Q: The target is an HTH cro/C1-type domain-containing protein from Elizabethkingia.

Target sequence: MKRRTQKEREEILQLKEIVINKLNQHEISAYEIGEKVEDVTFPTVLNIVNGKTTYPSMDKLKNIYNYIISTYEMDSENKEIKESIDLISETISKSENVNLDEVMDAINQLNNKLTKILDAVQENGLRQQLIFEFLTSAKAEEVKYLKEKISEKLK

Starting binder: SKKKRRKKIKKIIKLLKYFKRKAKDKVKKLRRYIRRLKRFRDSSGSSSSRVERLIRKASNALNLYIDIIETVDKLIKKLEKKLK

The predicted pose of the binder on its target:
């Protein structure tokens, strides 16, 4: 295992705190995360939430984070983008003396946010959730068919 | 100065066009996802409340991004008029 730098440890702790706070905010159980998030088991989530794991895998934290955003907050993130665009449009319409540097910064932040939304695998996360929901409720023949079709697309 | 302000307006237009391109990409991906969900629903022969909820959420996001793109287009046109 590669030795972590102090910066990497701090980044892990920051994301861990964000994830725990979001799990509490949305009242999401460790059982839900273990069931819905690929590569994250119920005992792993429980140990993160209870503080027994000081430095969880960054990849596992990111997977939990992305699930929370896509499932519980994506509507809010999309609405924030709409509200920001509307505010910029209104500000420019109302004022001849608008601070164009502030407008430019706001648009840069929106571009970054939209890039993160596109990269956060929103479509892939929803696809994985759909596959998981299908597999947990489907009969063996349907599961076999789905696995075959996924294998064809991966080739 | 007025020259500096025009340069900033031109830069803002470029950033908005870049944002619009990304938003259009999101619309394209949402439409593809909705089609896939609808095909799954139709081929299963029964309606699942989970699949219907996913279609509704994706459709709401799609409509929101269409509104965003329309607002961005109007903003770009307004700024282009200020350069004339």
């Amino acid at each position: 295992m590669k030795r972590r730098t102090q910066k990497e440890r701090e980044e892990i702790l920051q994301l861990k705190e964000i994830v725990i706070n979001k799990l509490n905010q949305h009242e999401i159980s460790a059982y839900e995360i273990g069931e819905k998030v690929e590569d994250v088991t119920f005992p792993t989530v429980l140990n993160i939430v209870n503080g027994k794991t000081t430095y969880p895998s960054m990849d596992k934290l990111k997977n939990i984070y992305n699930y929370i955003i896509s499932t519980y907050e994506m509507d809010s993130e999309n609405k924030e983008i709409k509200e920001s665009i509307d505010l910029i449009s209104e500000t420019i319409s109302k004022s001849e003396n608008v601070n164009l540097d502030e407008v430019m910064d706001a648009i840069n932040q929106l571009n970054n946010k939209l890039t993160k939304i596109l990269d956060a695998v929103q479509e892939n996360g929803l696809r994985q959730q759909l596959i998981f929901e299908f597999l947990t409720s489907a009969k063996a023949e349907e599961v076999k068919y789905l696995k075959e079709k996924i294998s064809e697309k991966l080739k | 100065s007025k020259k500096k302000r025009r340069k900033k307006i031109k830069k803002i237009i470029k950033l908005l066009k870049y944002f619009k391109r990304k938003a259009k990409d999101k619309v394209k991906k949402l439409r593809r996802y909705i089609r896939r969900l609808k095909r799954f629903r139709d081929s299963s022969g029964s309606s699942s409340s989970r699949v219907e909820r996913l279609i509704r959420k994706a459709s709401n996001a799609l409509n929101l991004y269409i509104d965003i793109i329309e607002t961005v287009d109007k903003l770009i046109k307004k700024l282009e008029k200020k350069l004339k």

A: Every structure and outcome here comes from a prediction model, with no measurement of binding behind it.

Q: The first design combines I12A in helix 1 with R50E and T71R in helix 2. What happens?

A: I12 lies against the target's L100, V103 and M104, R50 against its E133, and T71 against its I85. The changes are expected to hurt badly, and the model cannot place the binder reliably. Alanine probably leaves the hydrophobic patch underfilled, though any of the changes could contribute.

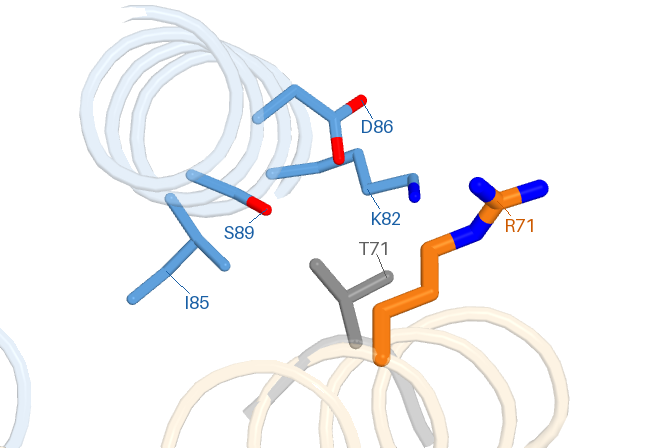
T71R, overlaid on the earlier pose, near target K82, I85, D86 and S89, with the old side chain gray, the new one orange and target residues blue. Dashes in these pictures mark polar contacts in a single prediction; the text goes by what most predictions agree on, which may be fewer bonds.

Q: What about T71R with Y33F in helix 1?

A: T71 touches the target's I85, and Y33 its L126. This pair is computed to be strongly unfavorable. Both contacts survive, and R71 adds a salt bridge to target D86, but the binder shifts and its F19 leaves target I81. The local contacts do not explain so large a penalty.

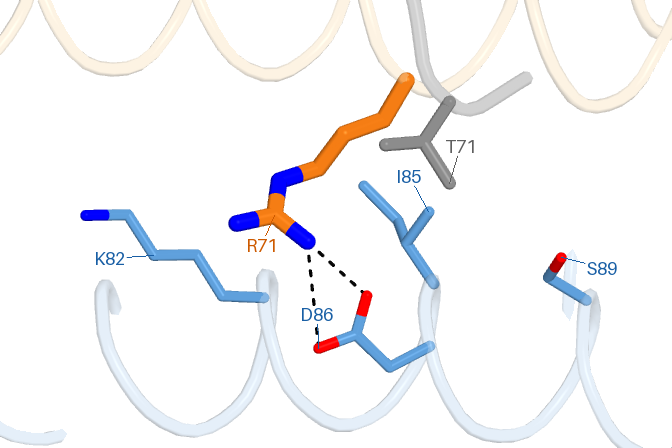
T71R beside target K82, I85, D86 and S89.

Q: And K26M in helix 1 with D67Q in helix 2?

A: K26 rests on the target's L118, while D67 only grazes its K82. The pair is predicted to be beneficial and becomes the parent sequence. M26 reaches target I117, L118 and V121, and Q67 settles against K82. Binder K57 also gains a salt bridge to target D75. Methionine, flexible and uncharged, plausibly suits that hydrophobic patch better than lysine, but the changes are not separated here.

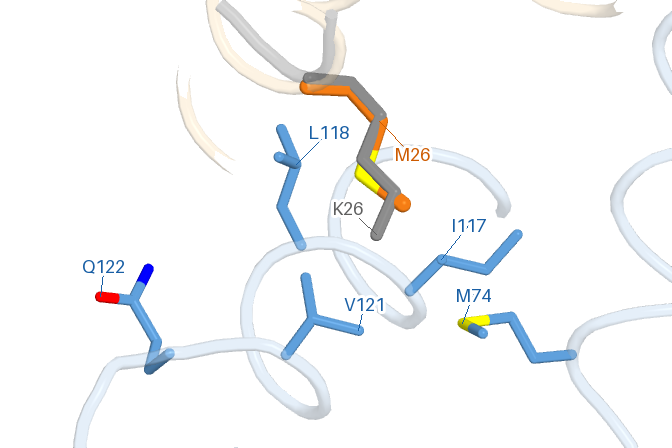
K26M among target M74, I117, L118, V121 and Q122.

Q: How do R50E, L64E and T71R fare, all in helix 2?

A: In the parent sequence, R50 hydrogen-bonds to target T136, L64 touches target N78 and K82, and T71 meets target I85. The set is predicted to be neutral, so it is not kept. E50 has no stable partner, while E64 pairs with target K82. R71 pairs with target D86 but also approaches the like-charged K82. Gains and losses may cancel. With R50E and T71R tolerated on this parent, I12A becomes the main suspect in the first design.

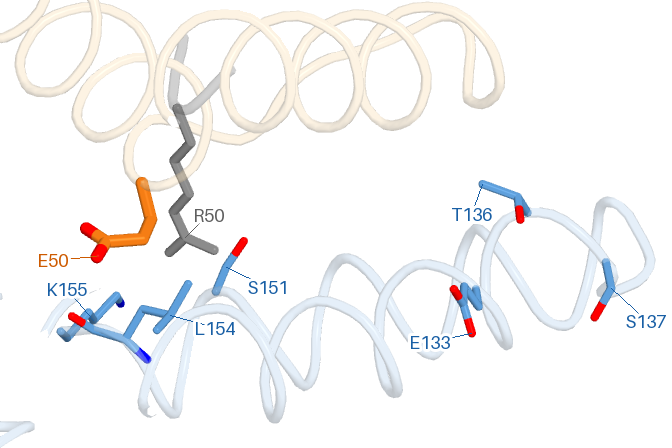
R50E near target E133, T136, S137 and L154.

Q: Suppose T71R comes with S43I in helix 1.

A: T71 sits on the target's I85, and S43 has no regular partner. The model finds this design about as likely to bind, and the parent sequence stays. I43 touches target K153. R71 keeps I85 and bridges to target D86, a gain perhaps offset by repulsion from target K82.

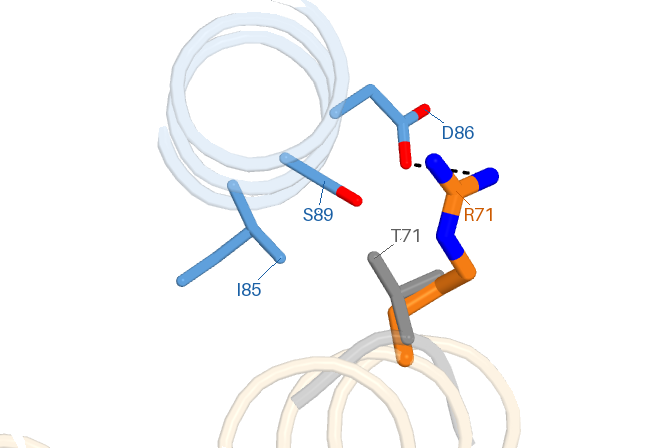
T71R next to target I85, D86 and S89.

Q: What do I9A and L15R do in helix 1?

A: I9 brushes the target's L100. L15 lies on target N108, and its backbone hydrogen-bonds to target N111. The design is much less likely to bind, by the model, and adopts a different pose. A9 makes no lasting contact, and R15 moves to target M104. A long, charged side chain may fit poorly where the helices meet, though I9A could share the blame.

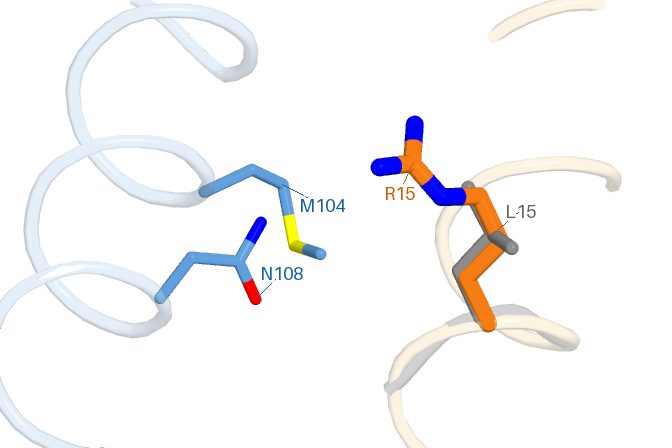
L15R near target M104 and N108, with the old binder overlaid on the new pose.

Q: Next is R32K in helix 1, with L54N and Q67D in helix 2.

A: R32 forms a salt bridge with the target's E123, L54 touches its E133, and Q67 its K82. The computed outcome hardly moves, and nothing is adopted. K32 preserves the charge pair, while N54 and D67 only skim their partners. Since position 67 reverts at no evident cost, K26M probably supplied most of the earlier gain.

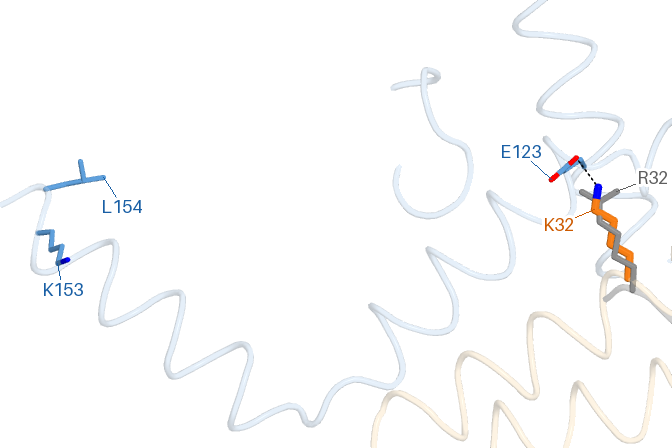
R32K with target E123, K153 and L154.

Q: How about K8A and K22E in helix 1?

A: K8 lies across the target's L100 and M104 and pairs with its D101. K22 touches target L114 and L118 and hydrogen-bonds to T115 and the N111 backbone. These changes are predicted to be severely deleterious, leaving no trustworthy pose. Lysine offers both a hydrocarbon stem and a hydrogen-bond donor. Alanine lacks the reach and glutamate cannot donate, so either loss may matter.

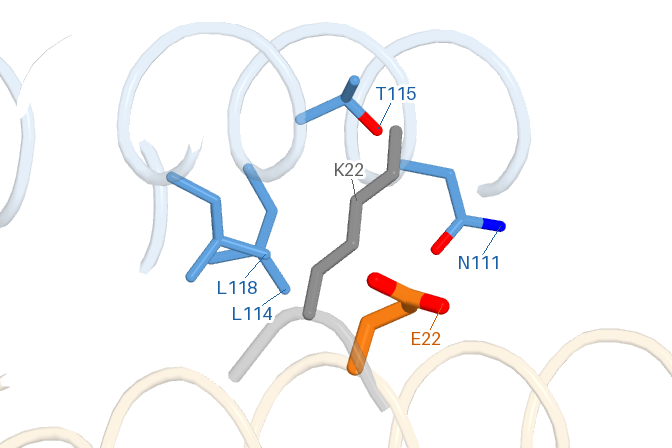
K22E near target N111, L114, T115 and L118.

Q: What follows from L16F and R32F in helix 1, plus V51L in helix 2?

A: L16 contacts the target's I107, R32 pairs with its E123, and V51 touches its F134. The combination is expected neither to help nor to hurt, so the parent sequence stands. F16 spans target I88 and I107, while F32 and L51 lose steady contact. Position 16 seems to have room for a nonpolar ring, and the E123 bridge looks dispensable here.

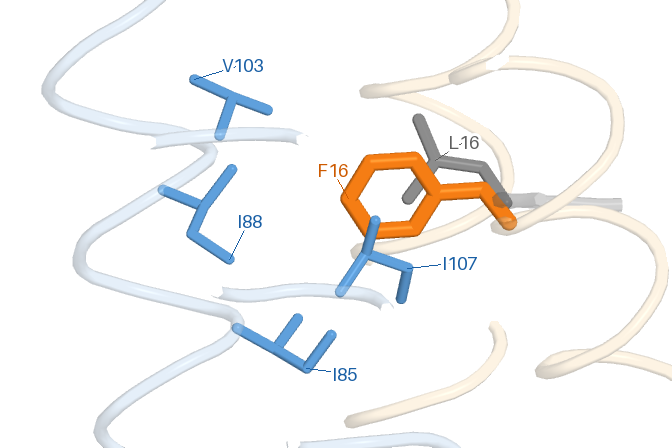
L16F among target I85, I88, V103 and I107.

Q: And I12L with R32K, both in helix 1?

A: I12 covers the target's L100, V103 and M104, and R32 bridges to its E123. The pair is computed to be neutral and is set aside. L12 holds V103 and M104 but releases L100, and this time K32 finds no partner. Leucine matches isoleucine in size and hydrophobicity, which is presumably enough for this patch.

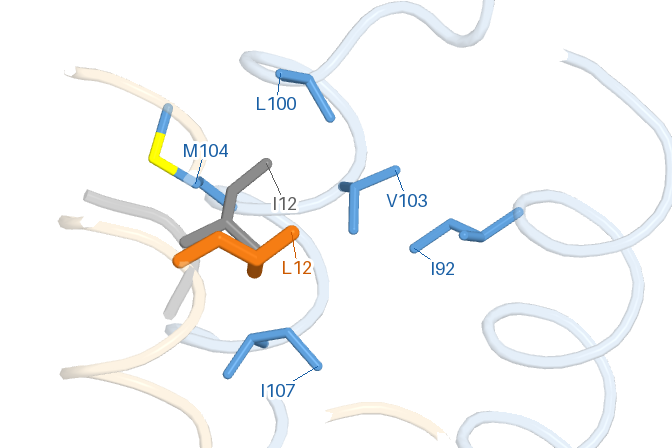
I12L among target I92, L100, V103, M104 and I107.

Q: What is the effect of A23R, D25E and R36Y in helix 1?

A: A23 just reaches the target's L114, D25 just reaches its L118, and R36 has no consistent contact. The model makes binding far less likely and finds no convincing arrangement. Such light contacts do not explain that. Arginine might crowd a space that only accommodates a small residue like alanine, but this is a guess.

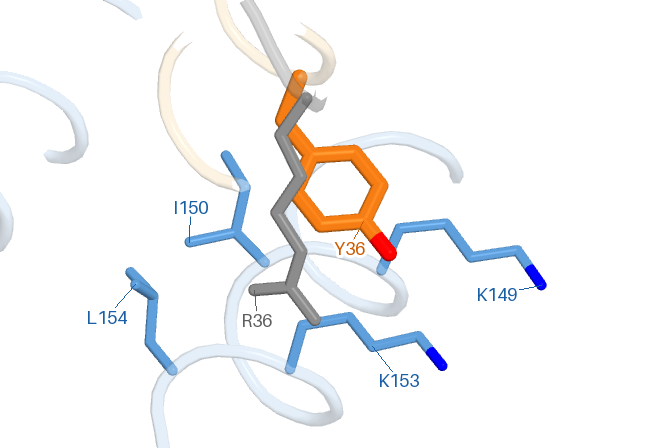
R36Y near target K149, I150, K153 and L154.

Q: Consider Y18K in helix 1, with Y65T and V72L in helix 2.

A: Y18 leans on the target's N111, and V72 on its I85. Y65 hydrogen-bonds to target N78 and lies against N78 and L114. The changes are computed to be highly unfavorable. The pose shifts, K18 loses contact, and the backbones of binder L15 and F19 let go of N111. L72 still meets I85, and T65 retains the hydrogen bond without the packing. The missing aromatic surfaces are a likely cause.

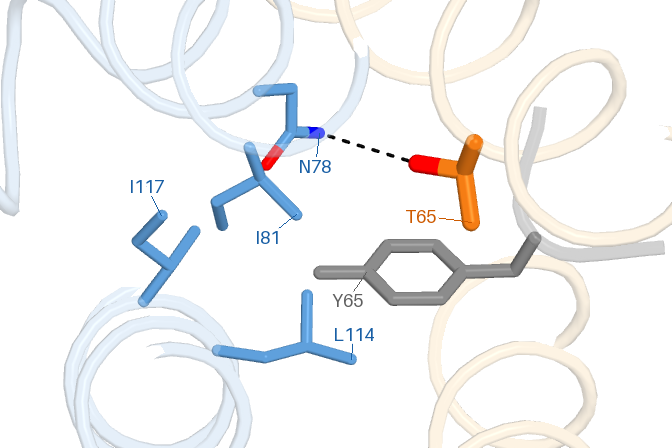
Y65T near target N78, I81, L114 and I117.

Q: What about I12K and F19L in helix 1, with L75M in helix 2?

A: I12 occupies the target's L100, V103 and M104 patch. F19 nestles among target I81, I85, L110, N111 and L114, and L75 meets target S89 and I92. The set is expected to hurt greatly, with no dependable pose remaining. Lysine would put a charge into a hydrophobic patch, and leucine may underfill the phenylalanine's pocket. Their effects cannot be told apart.

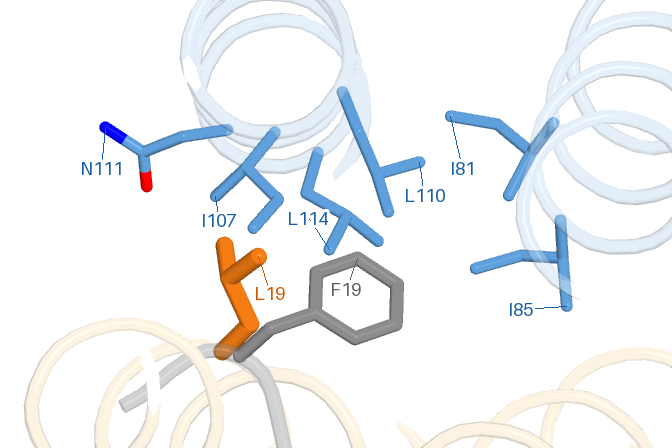
F19L among target I81, I85, I107, L110, N111 and L114.

Q: How does L16Y in helix 1 do alongside K57A and I68L in helix 2?

A: L16 touches the target's I107, K57 pairs with its D75, and I68 rests on its K82. The predicted effect is strongly deleterious, and the binder's placement becomes uncertain. Phenylalanine is tolerated at 16, so burying tyrosine's hydroxyl is a plausible problem. The lost salt bridge or the altered branching at 68 could also count.

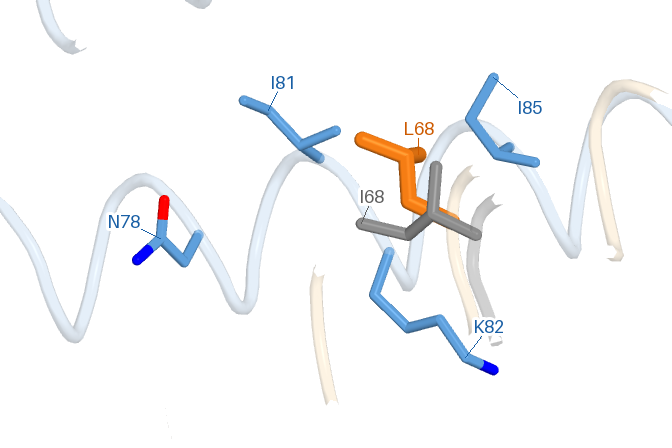
I68L, overlaid on the earlier pose, near target N78, I81, K82 and I85.

Q: And Y33F and S43I in helix 1, with A58Y in helix 2?

A: Y33 touches the target's L126, while S43 and A58 have no steady partners. This design is more likely to bind, by the model, and becomes the parent sequence. F33 contacts target V121, Q122, E123 and L126, Y58 reaches target M74, and I43 stays free. Binder K29 gains hydrogen bonds to the backbone of target L118 and V121. The added aromatic packing probably helps, but no change earns sole credit, and Y33F also appears in the strongly unfavorable pair with T71R.

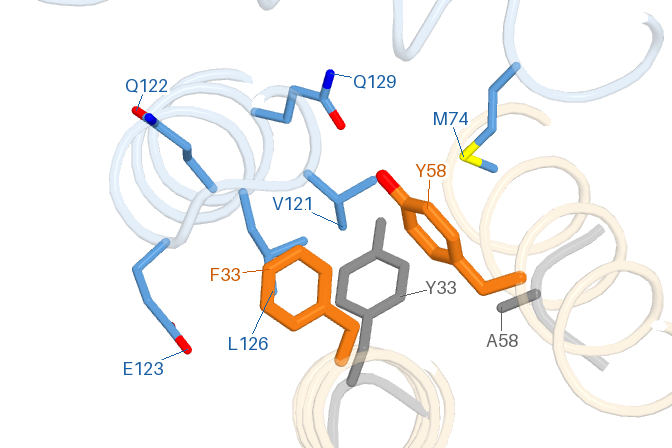
Y33F and A58Y with target M74, V121, Q122, E123 and L126.

Q: What comes of F19T in helix 1, with I68E and K78Y in helix 2?

A: F19 fills the pocket lined by target I81, I85, L110 and L114. I68 touches target K82, and K78 hydrogen-bonds to target S93. The changes are expected to hurt. T19 keeps only a hydrogen bond to target N111. E68 contacts target K82 and I85 but approaches the like-charged D86, and Y78 lies on target I92. An emptied pocket and charge repulsion could both contribute.

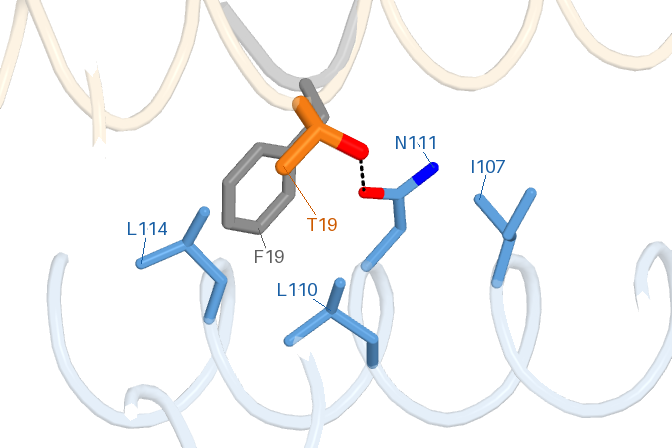
F19T near target I107, L110, N111 and L114, with the old binder overlaid on the new pose.

Q: How about R32Q in helix 1 and R50L in helix 2?

A: R32 pairs with the target's E123. R50 pairs with its E133, although the target's positive K36 is close. The pair is computed to be unfavorable. Neither new residue holds a contact, and binder K29 loses its hydrogen bonds to the target backbone. Each arginine is replaceable in earlier designs, so the cost may come from losing both bridges together or from disturbing K29.

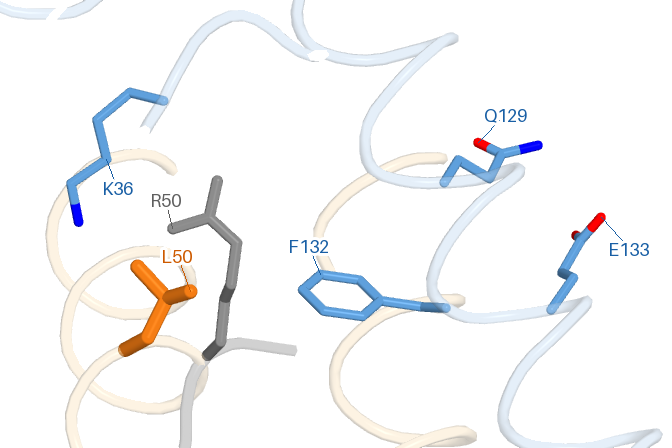
R50L near target K36, Q129, F132 and E133.

Q: What do K8Y and L16I do in helix 1?

A: K8 lies along the target's L100, D101 and M104, with a salt bridge to D101, and L16 meets its I107. The changes are predicted to be neutral, leaving the parent sequence in place. Y8 covers the same residues and hydrogen-bonds to D101, while I16 keeps I107. Position 8 apparently needs reach and a donor more than a charge.

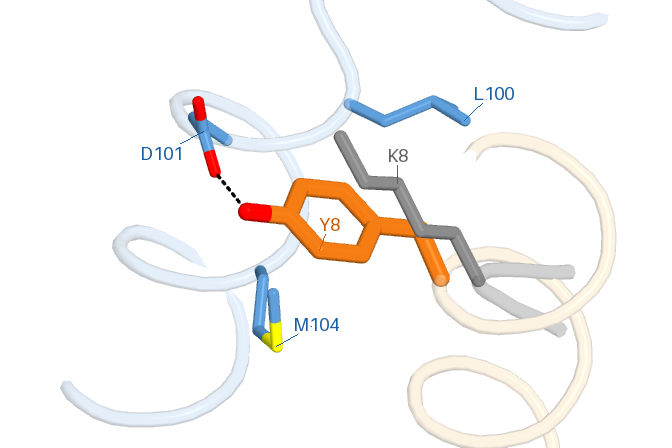
K8Y against target L100, D101 and M104.

Q: And R32W in helix 1 with L75P in helix 2?

A: R32 bridges to the target's E123, and L75 sits against its S89 and I92. By the model, this design is less likely to bind. W32 merely grazes target K153, and binder K29 again loses its hydrogen bonds to the target backbone. P75 keeps both neighbors, but proline breaks a helix's hydrogen-bond pattern and may strain helix 2. Either change could be responsible.

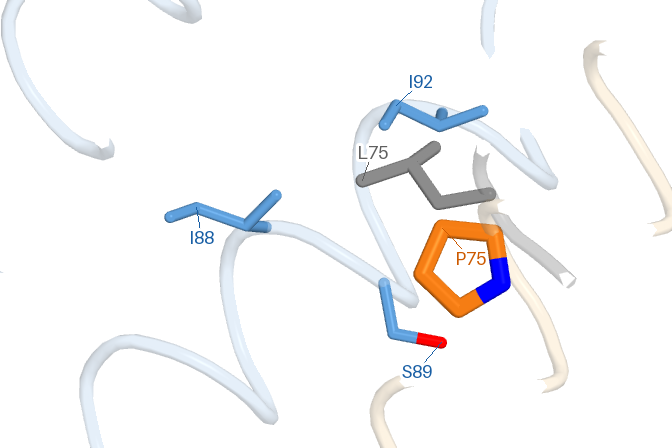
L75P beside target I88, S89 and I92.

Q: Which design is best overall?

A: The one carrying K26M, Y33F, S43I, A58Y and D67Q. It is predicted to bind better than the start, and the model is confident in its interface.

Final binder: SKKKRRKKIKKIIKLLKYFKRKAKDMVKKLRRFIRRLKRFRDISGSSSSRVERLIRKYSNALNLYIQIIETVDKLIKKLEKKLK

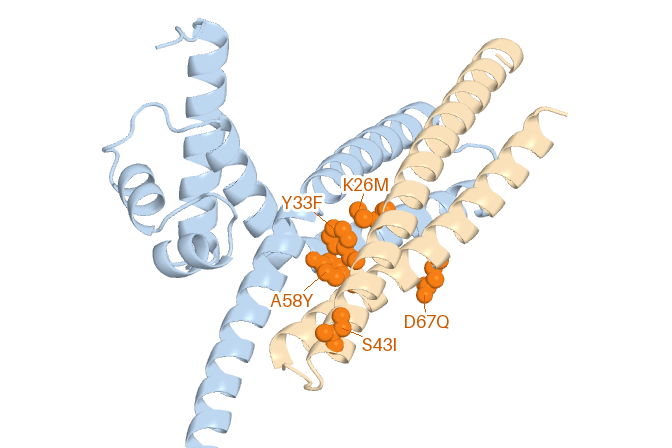
The final complex, with the target pale blue, the binder pale orange and side chains that differ from the start as orange spheres.

Q: What does this target want from a binder?

A: The predictions favor two helices laying nonpolar side chains along the target's helices, though grouped changes make each assignment an inference. Binder position 12 suits isoleucine or leucine against target V103 and M104. Position 16 takes leucine, isoleucine or phenylalanine against target I107, and 19 favors phenylalanine in the pocket by target I81, I85, L110 and L114. Methionine at 26, phenylalanine at 33 and tyrosine at 58 extend the packing to target I117, V121 and M74. Binder L15, Y18, Y65 and L75 are best retained.

Around that core, the model favors long hydrogen-bond donors: lysine or tyrosine at 8 for target D101, and lysine at 22 and 29 for target T115 and the backbone near L118. Arginines at 32 and 50 complement target E123 and E133, although both can be replaced in some settings. The predictions argue against shrinking the core residues, putting charges or hydroxyls into the hydrophobic patches, and placing proline in a contact helix. An extra salt bridge, such as binder R71 to target D86, brings no predicted gain in these designs.